# A nanobody against a bacterial DUF2853 protein

The target is a bacterial protein containing a DUF2853 domain, and the sequence used may represent only one domain of it. Its binding site combines helical surfaces with neighboring loops and mixes charged, polar and hydrophobic side chains. All structures and outcomes described here were predicted by computation, and none came from an assay.

Target sequence: MSKFDEKVAAYKANMEKLGIAYDADKLVICTKACGPSIYNKDGETVSGSDQTELDRVKNNYLIKKLGLTESDDLDGIINHAIETMGKSNRNKYRAIFYYICSEKVGKFPA

Starting nanobody: QVQLVESGGGLVQPGGSLRLSCAASGSDFRSTNTGWYRQAPGKQRELVAHIYKNGIPGYADSVKGRFTISRDNAKNTVYLQMNSLKPEDTAVYYCNEWRVSGGSSSYGGGSFYSSWGQGTQVTVSS

The two are predicted to dock like this:
């Protein structure tokens, strides 16, 4: 099993633990969108209280990968993901964060 | 206490049209985003269309060109006009609204609010 496949398996288990229904192929797409950050403990998670990290999600994922603009409610989408994963959850995996944002707006990276 | 009431579902033949309504009460409607979602039997709920508080709409690829979302702030209602319906559109359709209160653009600094309606059935069958 590749290192990538191990990460996808861990993220599936985490979504099941959180009670979040998901499409496996779309989760793979979101995991790929994270790039090599998934192999670094600090890089594979998003702090729900760190504005700099959340700005990177907004700019690098919502705007750059999904093509959203300031006319979308970018902050609302990010806050939706924080709430869905739980404000006190210290293991907000970036791939899962991306997935929740994408599902909310109905857009996944090509 | 926010209440969302969906209406306008029903049985229609392929190629037909339906107009769904989501009437909101008890919410700050002008400050909310609204989405229409659908869930077919055995499938996960998926976004169909959304309209942000600024009136900008968005659509899932599967419905682009066939569905139109709109909002009427005077009636606190969001509409989904569904044209050229296909059997694949058969599902329970739910409206959802969400907003962040607290006036800040900062993440986690305001309160997040989200509400769902109870759903309306759309069946497309010959």

Numbering is sequential along each chain, without an antibody scheme. Each design was built on and compared with the reference, the best design up to that point.

## CDR3 and its neighboring loops

With S114D, computed binding went up. The binder's Ser114, in CDR3, had made no lasting target contact, whereas aspartate formed a salt bridge with the target's Lys104 and a hydrogen bond to its His80. Pairing that positive charge probably helped. Elsewhere, the binder's Lys53 gained a salt bridge to target Asp73 and its Trp98 settled against target Gly76 and Ile77, while some framework contacts were lost. This design became the reference.

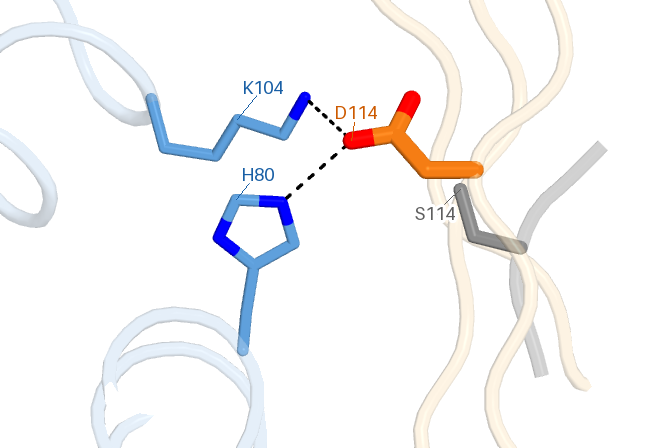
S114D beside the target's His80 and Lys104, with the old side chain gray, the new one orange and target residues blue. Here and below, any dashes link polar atoms that lie close in one sampled model; some don't hold up in repeat predictions, and the text doesn't count them.

N33D+Y52I+Y107R sent computed binding sharply down, leaving no reliable pose. In the reference, the binder's Asn33 (CDR1) and Tyr52 (CDR2) hydrogen-bonded to target Asp73 and Asp72, respectively. Its Tyr107 (CDR3) lay against target Leu54 and Ile78 and hydrogen-bonded to Asp55 and Lys58. Aspartate beside Asp73 could have been repelled, but the mutations could not be judged separately.

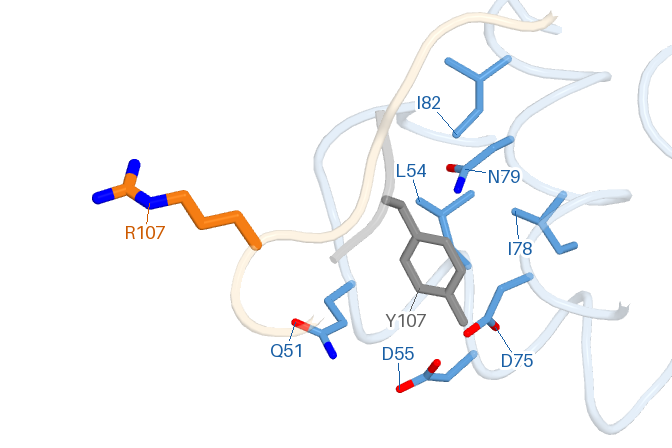
Y107R, overlaid on the reference pose, near target Leu54, Asp55 and Ile78.

N96D alone drove computed binding far down, and the complex could not be modelled reliably. The binder's Asn96, at the base of CDR3, had hydrogen-bonded to target Lys104. An acid might seem a good partner for lysine, so the contacts did not explain this loss.

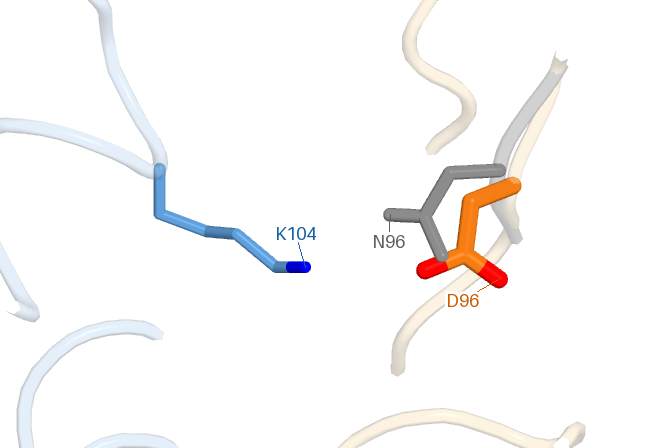
N96D, overlaid on the reference pose, near target Lys104.

## The middle of CDR3 and CDR2

Computed binding fell steeply with Y52E+S104R+Y107D, which had no dependable pose. The binder's Ser104 had only grazed target Asp75. The other mutations put acids where tyrosines had met target Asp72 and Asp55, making charge repulsion a plausible contributor.

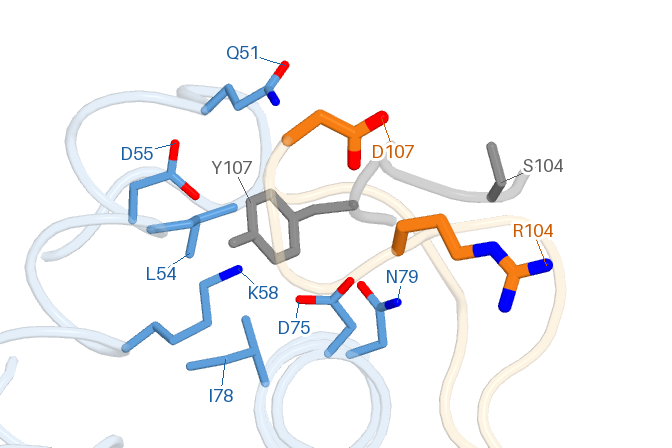
Y107D and S104R, overlaid on the reference pose, near target Asp55, Lys58 and Asp75.

Y107S left computed binding about level. Serine kept none of the tyrosine's contacts, and the binder's Gly108 lost its backbone hydrogen bond to target Asn79, although framework Tyr37 gained one to the backbone of target Glu103. Despite its broad footprint, the tyrosine appeared dispensable here. The reference was retained.

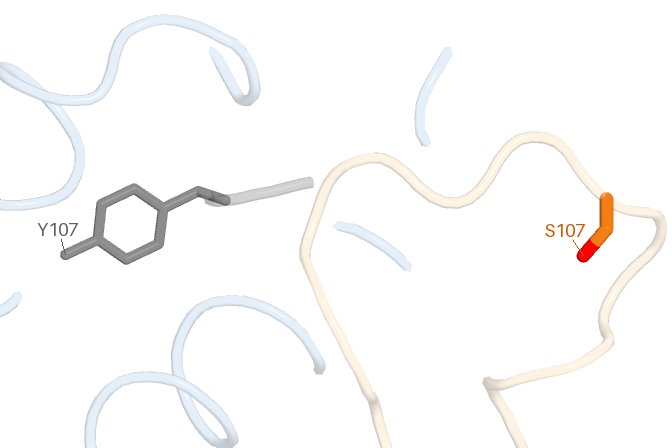
Y107S, with the old binder overlaid on the new pose and no target residue close enough to draw.

For Y52F+S105G+G110Y, computed binding went far down and the pose became uncertain. Phenylalanine lacked the hydroxyl that the binder's Tyr52 could offer target Asp72. The binder's Ser105 and Gly110 had only brushed target Gln51 and Lys87, though changing them may have reshaped CDR3.

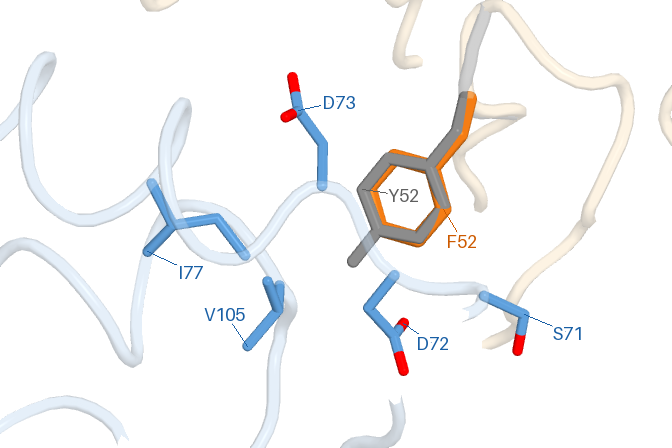
Y52F, overlaid on the reference pose, near target Asp72, Asp73 and Ile77.

K53I+V100P+G108K brought a large drop in computed binding, with no trustworthy placement. Isoleucine could not preserve the binder's salt bridge to target Asp73. Proline and lysine may also have constrained CDR3, where Val100 had rested against target Asn79 and His80 and the Gly108 backbone had bonded to target Asn79 and Lys87.

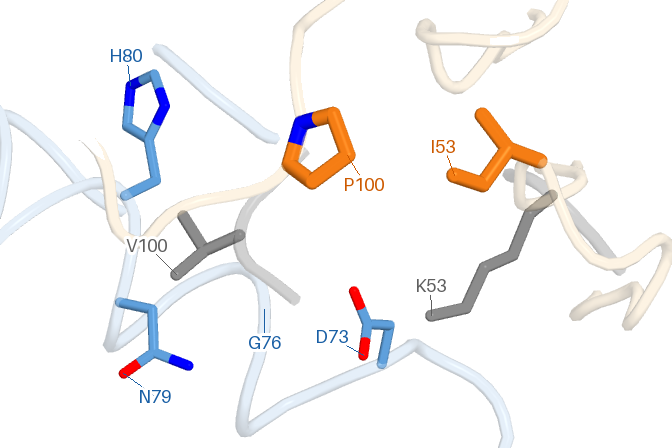
V100P and K53I near target Asp73, Asn79 and His80.

## The stem of CDR3

After W98E, computed binding was much lower and the pose unresolved. The binder's Trp98 had covered target Gly76, Ile77, His80 and Lys104. Glutamate probably could not replace that broad ring surface, even with a lysine nearby.

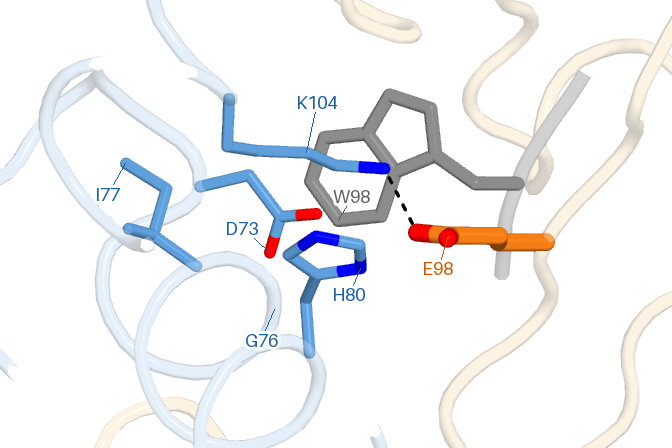
W98E near target Gly76, Ile77, His80 and Lys104.

Computed binding hardly moved with V100Y. Tyrosine kept valine's contact with target Asn79 but not with His80. The binder also lost the Lys53 salt bridge and the Asp114 hydrogen bond, while gaining framework contacts and a backbone bond from Gly110 to target Lys87. These changes may have offset one another, and the mutation was not kept.

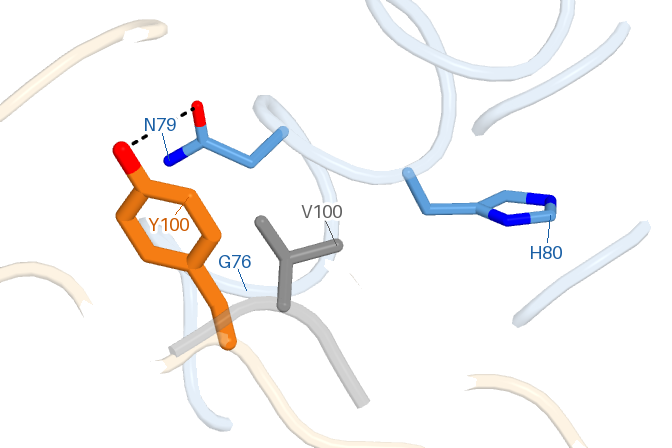
V100Y near target Gly76, Asn79 and His80.

K53H+W98Y+D114E pushed computed binding steeply down, without a credible pose. Histidine, usually neutral, was a poor substitute for the lysine paired with target Asp73. The smaller ring and longer acid might each have fitted less well around target His80 and Lys104.

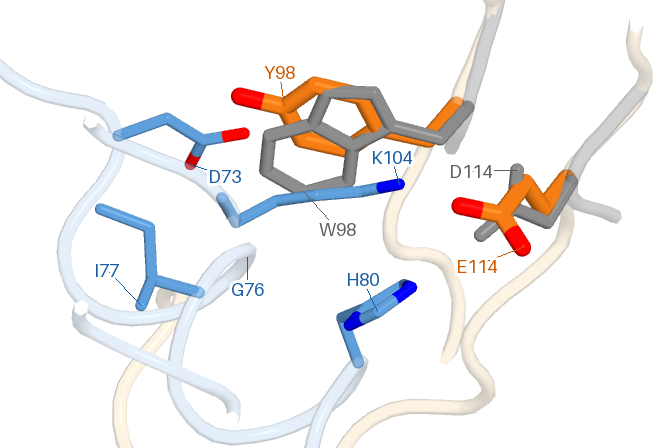
W98Y and D114E, overlaid on the reference pose, near target Ile77, His80 and Lys104.

## The CDR1 and CDR2 edge

With N54S+S104Y+G110D, computed binding dropped heavily and no reliable complex emerged. The binder's Asn54, in CDR2, had hydrogen-bonded to the backbone of target Ser71, which serine might not reach. The two CDR3 positions had made only glancing contacts, and the cause remained unclear.

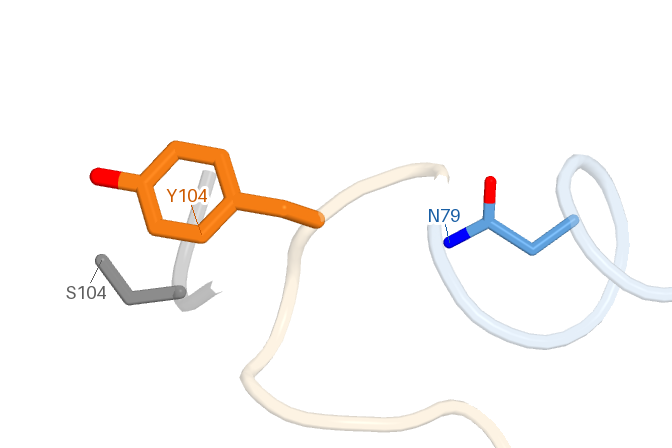
S104Y, overlaid on the reference pose, near target Asn79.

N33G was enough to send computed binding far down and leave the pose in doubt. Glycine removed the binder side chain that hydrogen-bonded to target Asp73, and may also have loosened CDR1.

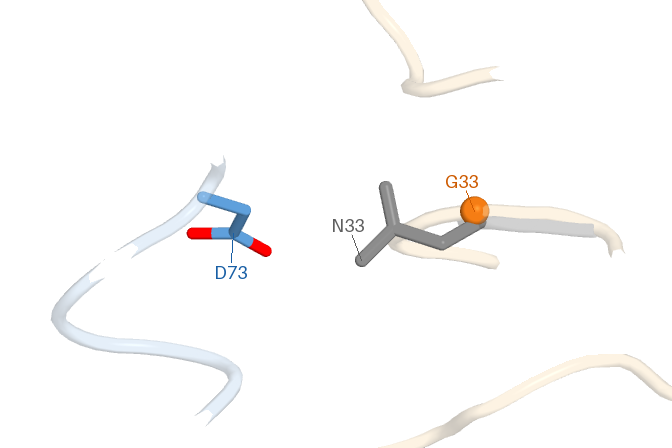
N33G, overlaid on the reference pose, near target Asp73.

A large fall in computed binding followed H50F+N54Y+D114E, which could not be placed with confidence. The binder's His50 had only skimmed target Val105. The other mutations altered the partners of target Ser71, His80 and Lys104, so several explanations were possible.

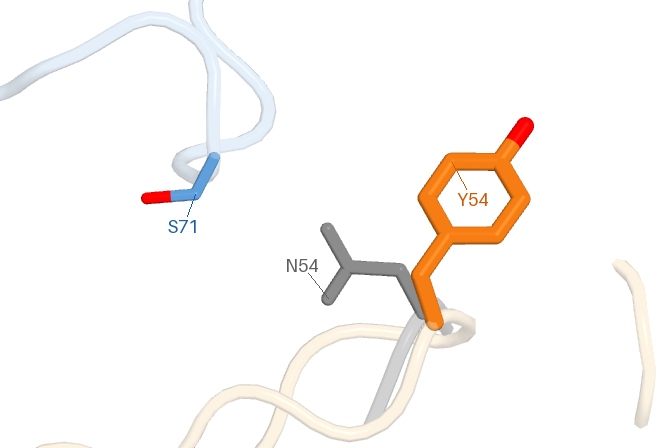
N54Y, overlaid on the reference pose, near target Ser71.

Under N33R+N54M+F112Y, computed binding sank sharply, again with an uncertain pose. The amides that bonded to target Asp73 and Ser71 were replaced, and a hydroxyl was added where the binder's Phe112 lay against target His80 and Glu83. Any attraction between arginine and Asp73 did not rescue the combination.

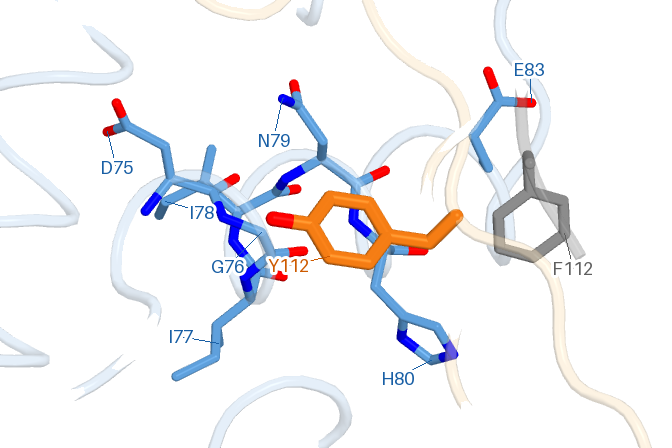
F112Y, overlaid on the reference pose, near target Asn79, His80 and Glu83.

N33Y took computed binding far down, with no dependable pose. Tyrosine can donate a hydrogen bond, but much farther from the backbone than asparagine. Together with the glycine result, this suggested that target Asp73 favored a compact polar partner here.

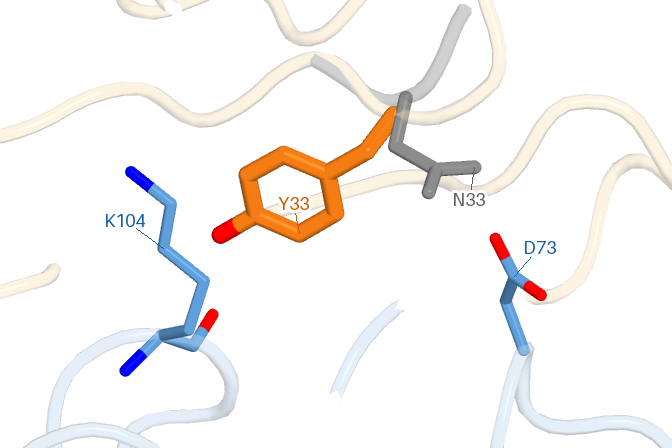
N33Y, overlaid on the reference pose, near target Asp73 and Lys104.

Computed binding rose with I56K. The binder's Ile56, in CDR2, had simply rested against target Ser71. Lysine kept that contact, hydrogen-bonded to Ser71 and formed a salt bridge with target Asp72, while the binder's Tyr52 gained a bond to the Asp72 backbone. A long, positive side chain apparently suited this acidic loop, and the design became the reference, carrying S114D+I56K.

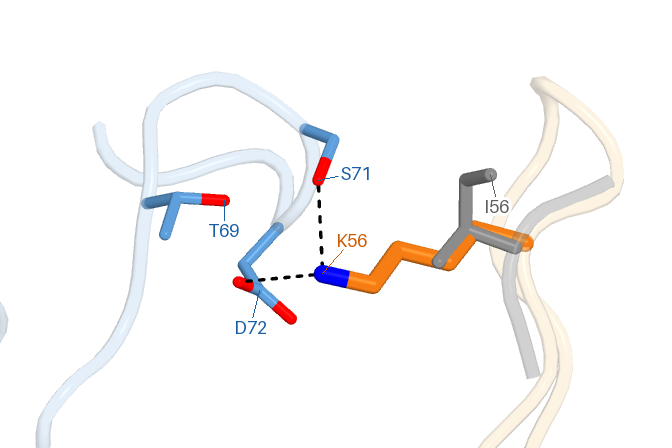
I56K near target Thr69, Ser71 and Asp72.

## CDR3 along the target's helices

Y107Q lowered computed binding greatly. Glutamine made only a backbone hydrogen bond to target Gln51, giving up the tyrosine's contacts around target Leu54 and Asp55. The binder's Tyr52 also lost a hydrogen bond to target Asp72, and its Trp98 and Val100 lost touch with target His80. Since serine had been tolerated in the earlier reference, these wider changes may have mattered more than the missing ring.

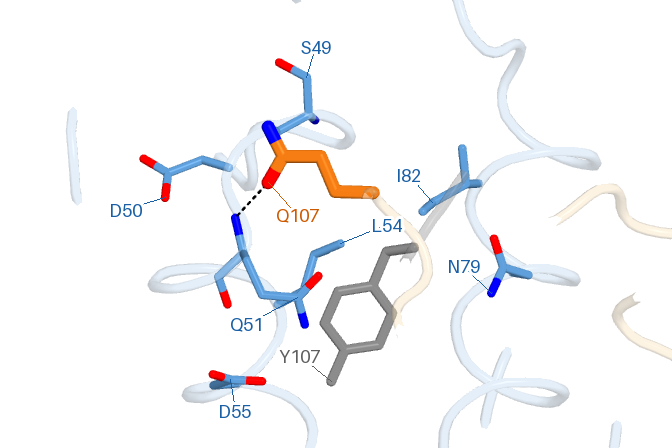
Y107Q near target Gln51, Leu54 and Asp55.

Computed binding went far down for N33H+W98Y+Y107L, whose pose was unreliable. The mutations changed the binder's partner for target Asp73, shrank the ring over target Ile77 and removed the hydroxyl near target Asp55 and Lys58. Their individual effects were unknown.

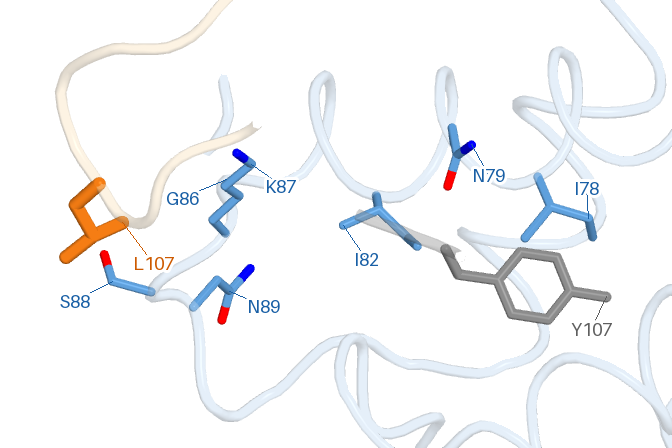
Y107L, overlaid on the reference pose, near target Ile78, Asn79 and Ile82.

T32S+V100T+S106G raised computed binding. Binder position 32, in CDR1, made no steady contact before or after. Thr100 kept valine's contact with target Asn79 but lost His80, and the binder's Gly106 only grazed Asn79, where serine had also brushed target Gln51. The binder's Gly108 lost its backbone bond to target Lys87. The contacts did not explain the gain, and no single mutation could be credited. All three were kept.

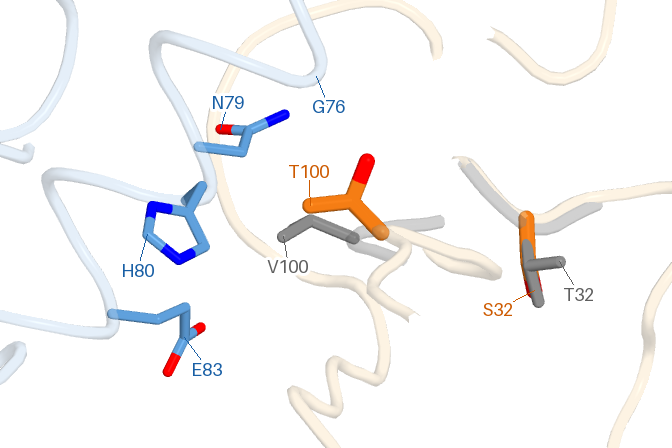
V100T and T32S, shown with target Gly76, Asn79, His80 and Glu83.

## The complete interface

The best design carried T32S+I56K+V100T+S106G+S114D. Its computed binding was far above that of the starting nanobody, and its interface was predicted with confidence.

Final sequence: QVQLVESGGGLVQPGGSLRLSCAASGSDFRSSNTGWYRQAPGKQRELVAHIYKNGKPGYADSVKGRFTISRDNAKNTVYLQMNSLKPEDTAVYYCNEWRTSGGSSGYGGGSFYDSWGQGTQVTVSS

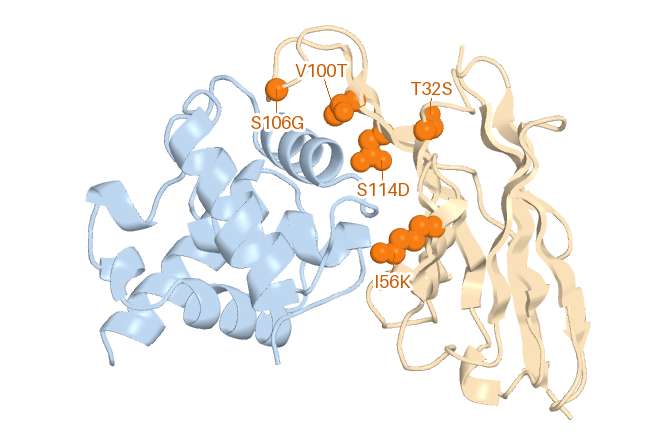
The final complex, with the target pale blue, the binder pale orange and side chains that differ from the start as orange spheres.

The predictions favored positive and hydrogen-bonding side chains facing the target's Ser71, Asp72 and Asp73 loop. The binder supplied these through Asn33, Tyr52, Lys53, Asn54 and Lys56, with mutations made alone supporting Asn33 and Lys56. Around target Ile77, His80 and Lys104, they favored the broad ring of the binder's Trp98, a neutral amide at 96 and aspartate at 114. The binder's Phe112 and framework Gln44 and Leu47 added contacts, but were never tested alone.

Binder position 100 accepted valine, tyrosine or, in combination, threonine. Position 107 was less predictable, tolerating serine in one reference but not glutamine in another. The predictions argued against glycine or tyrosine at binder position 33, aspartate at 96 and glutamate at 98, and, less directly, against placing acids opposite the target's aspartates.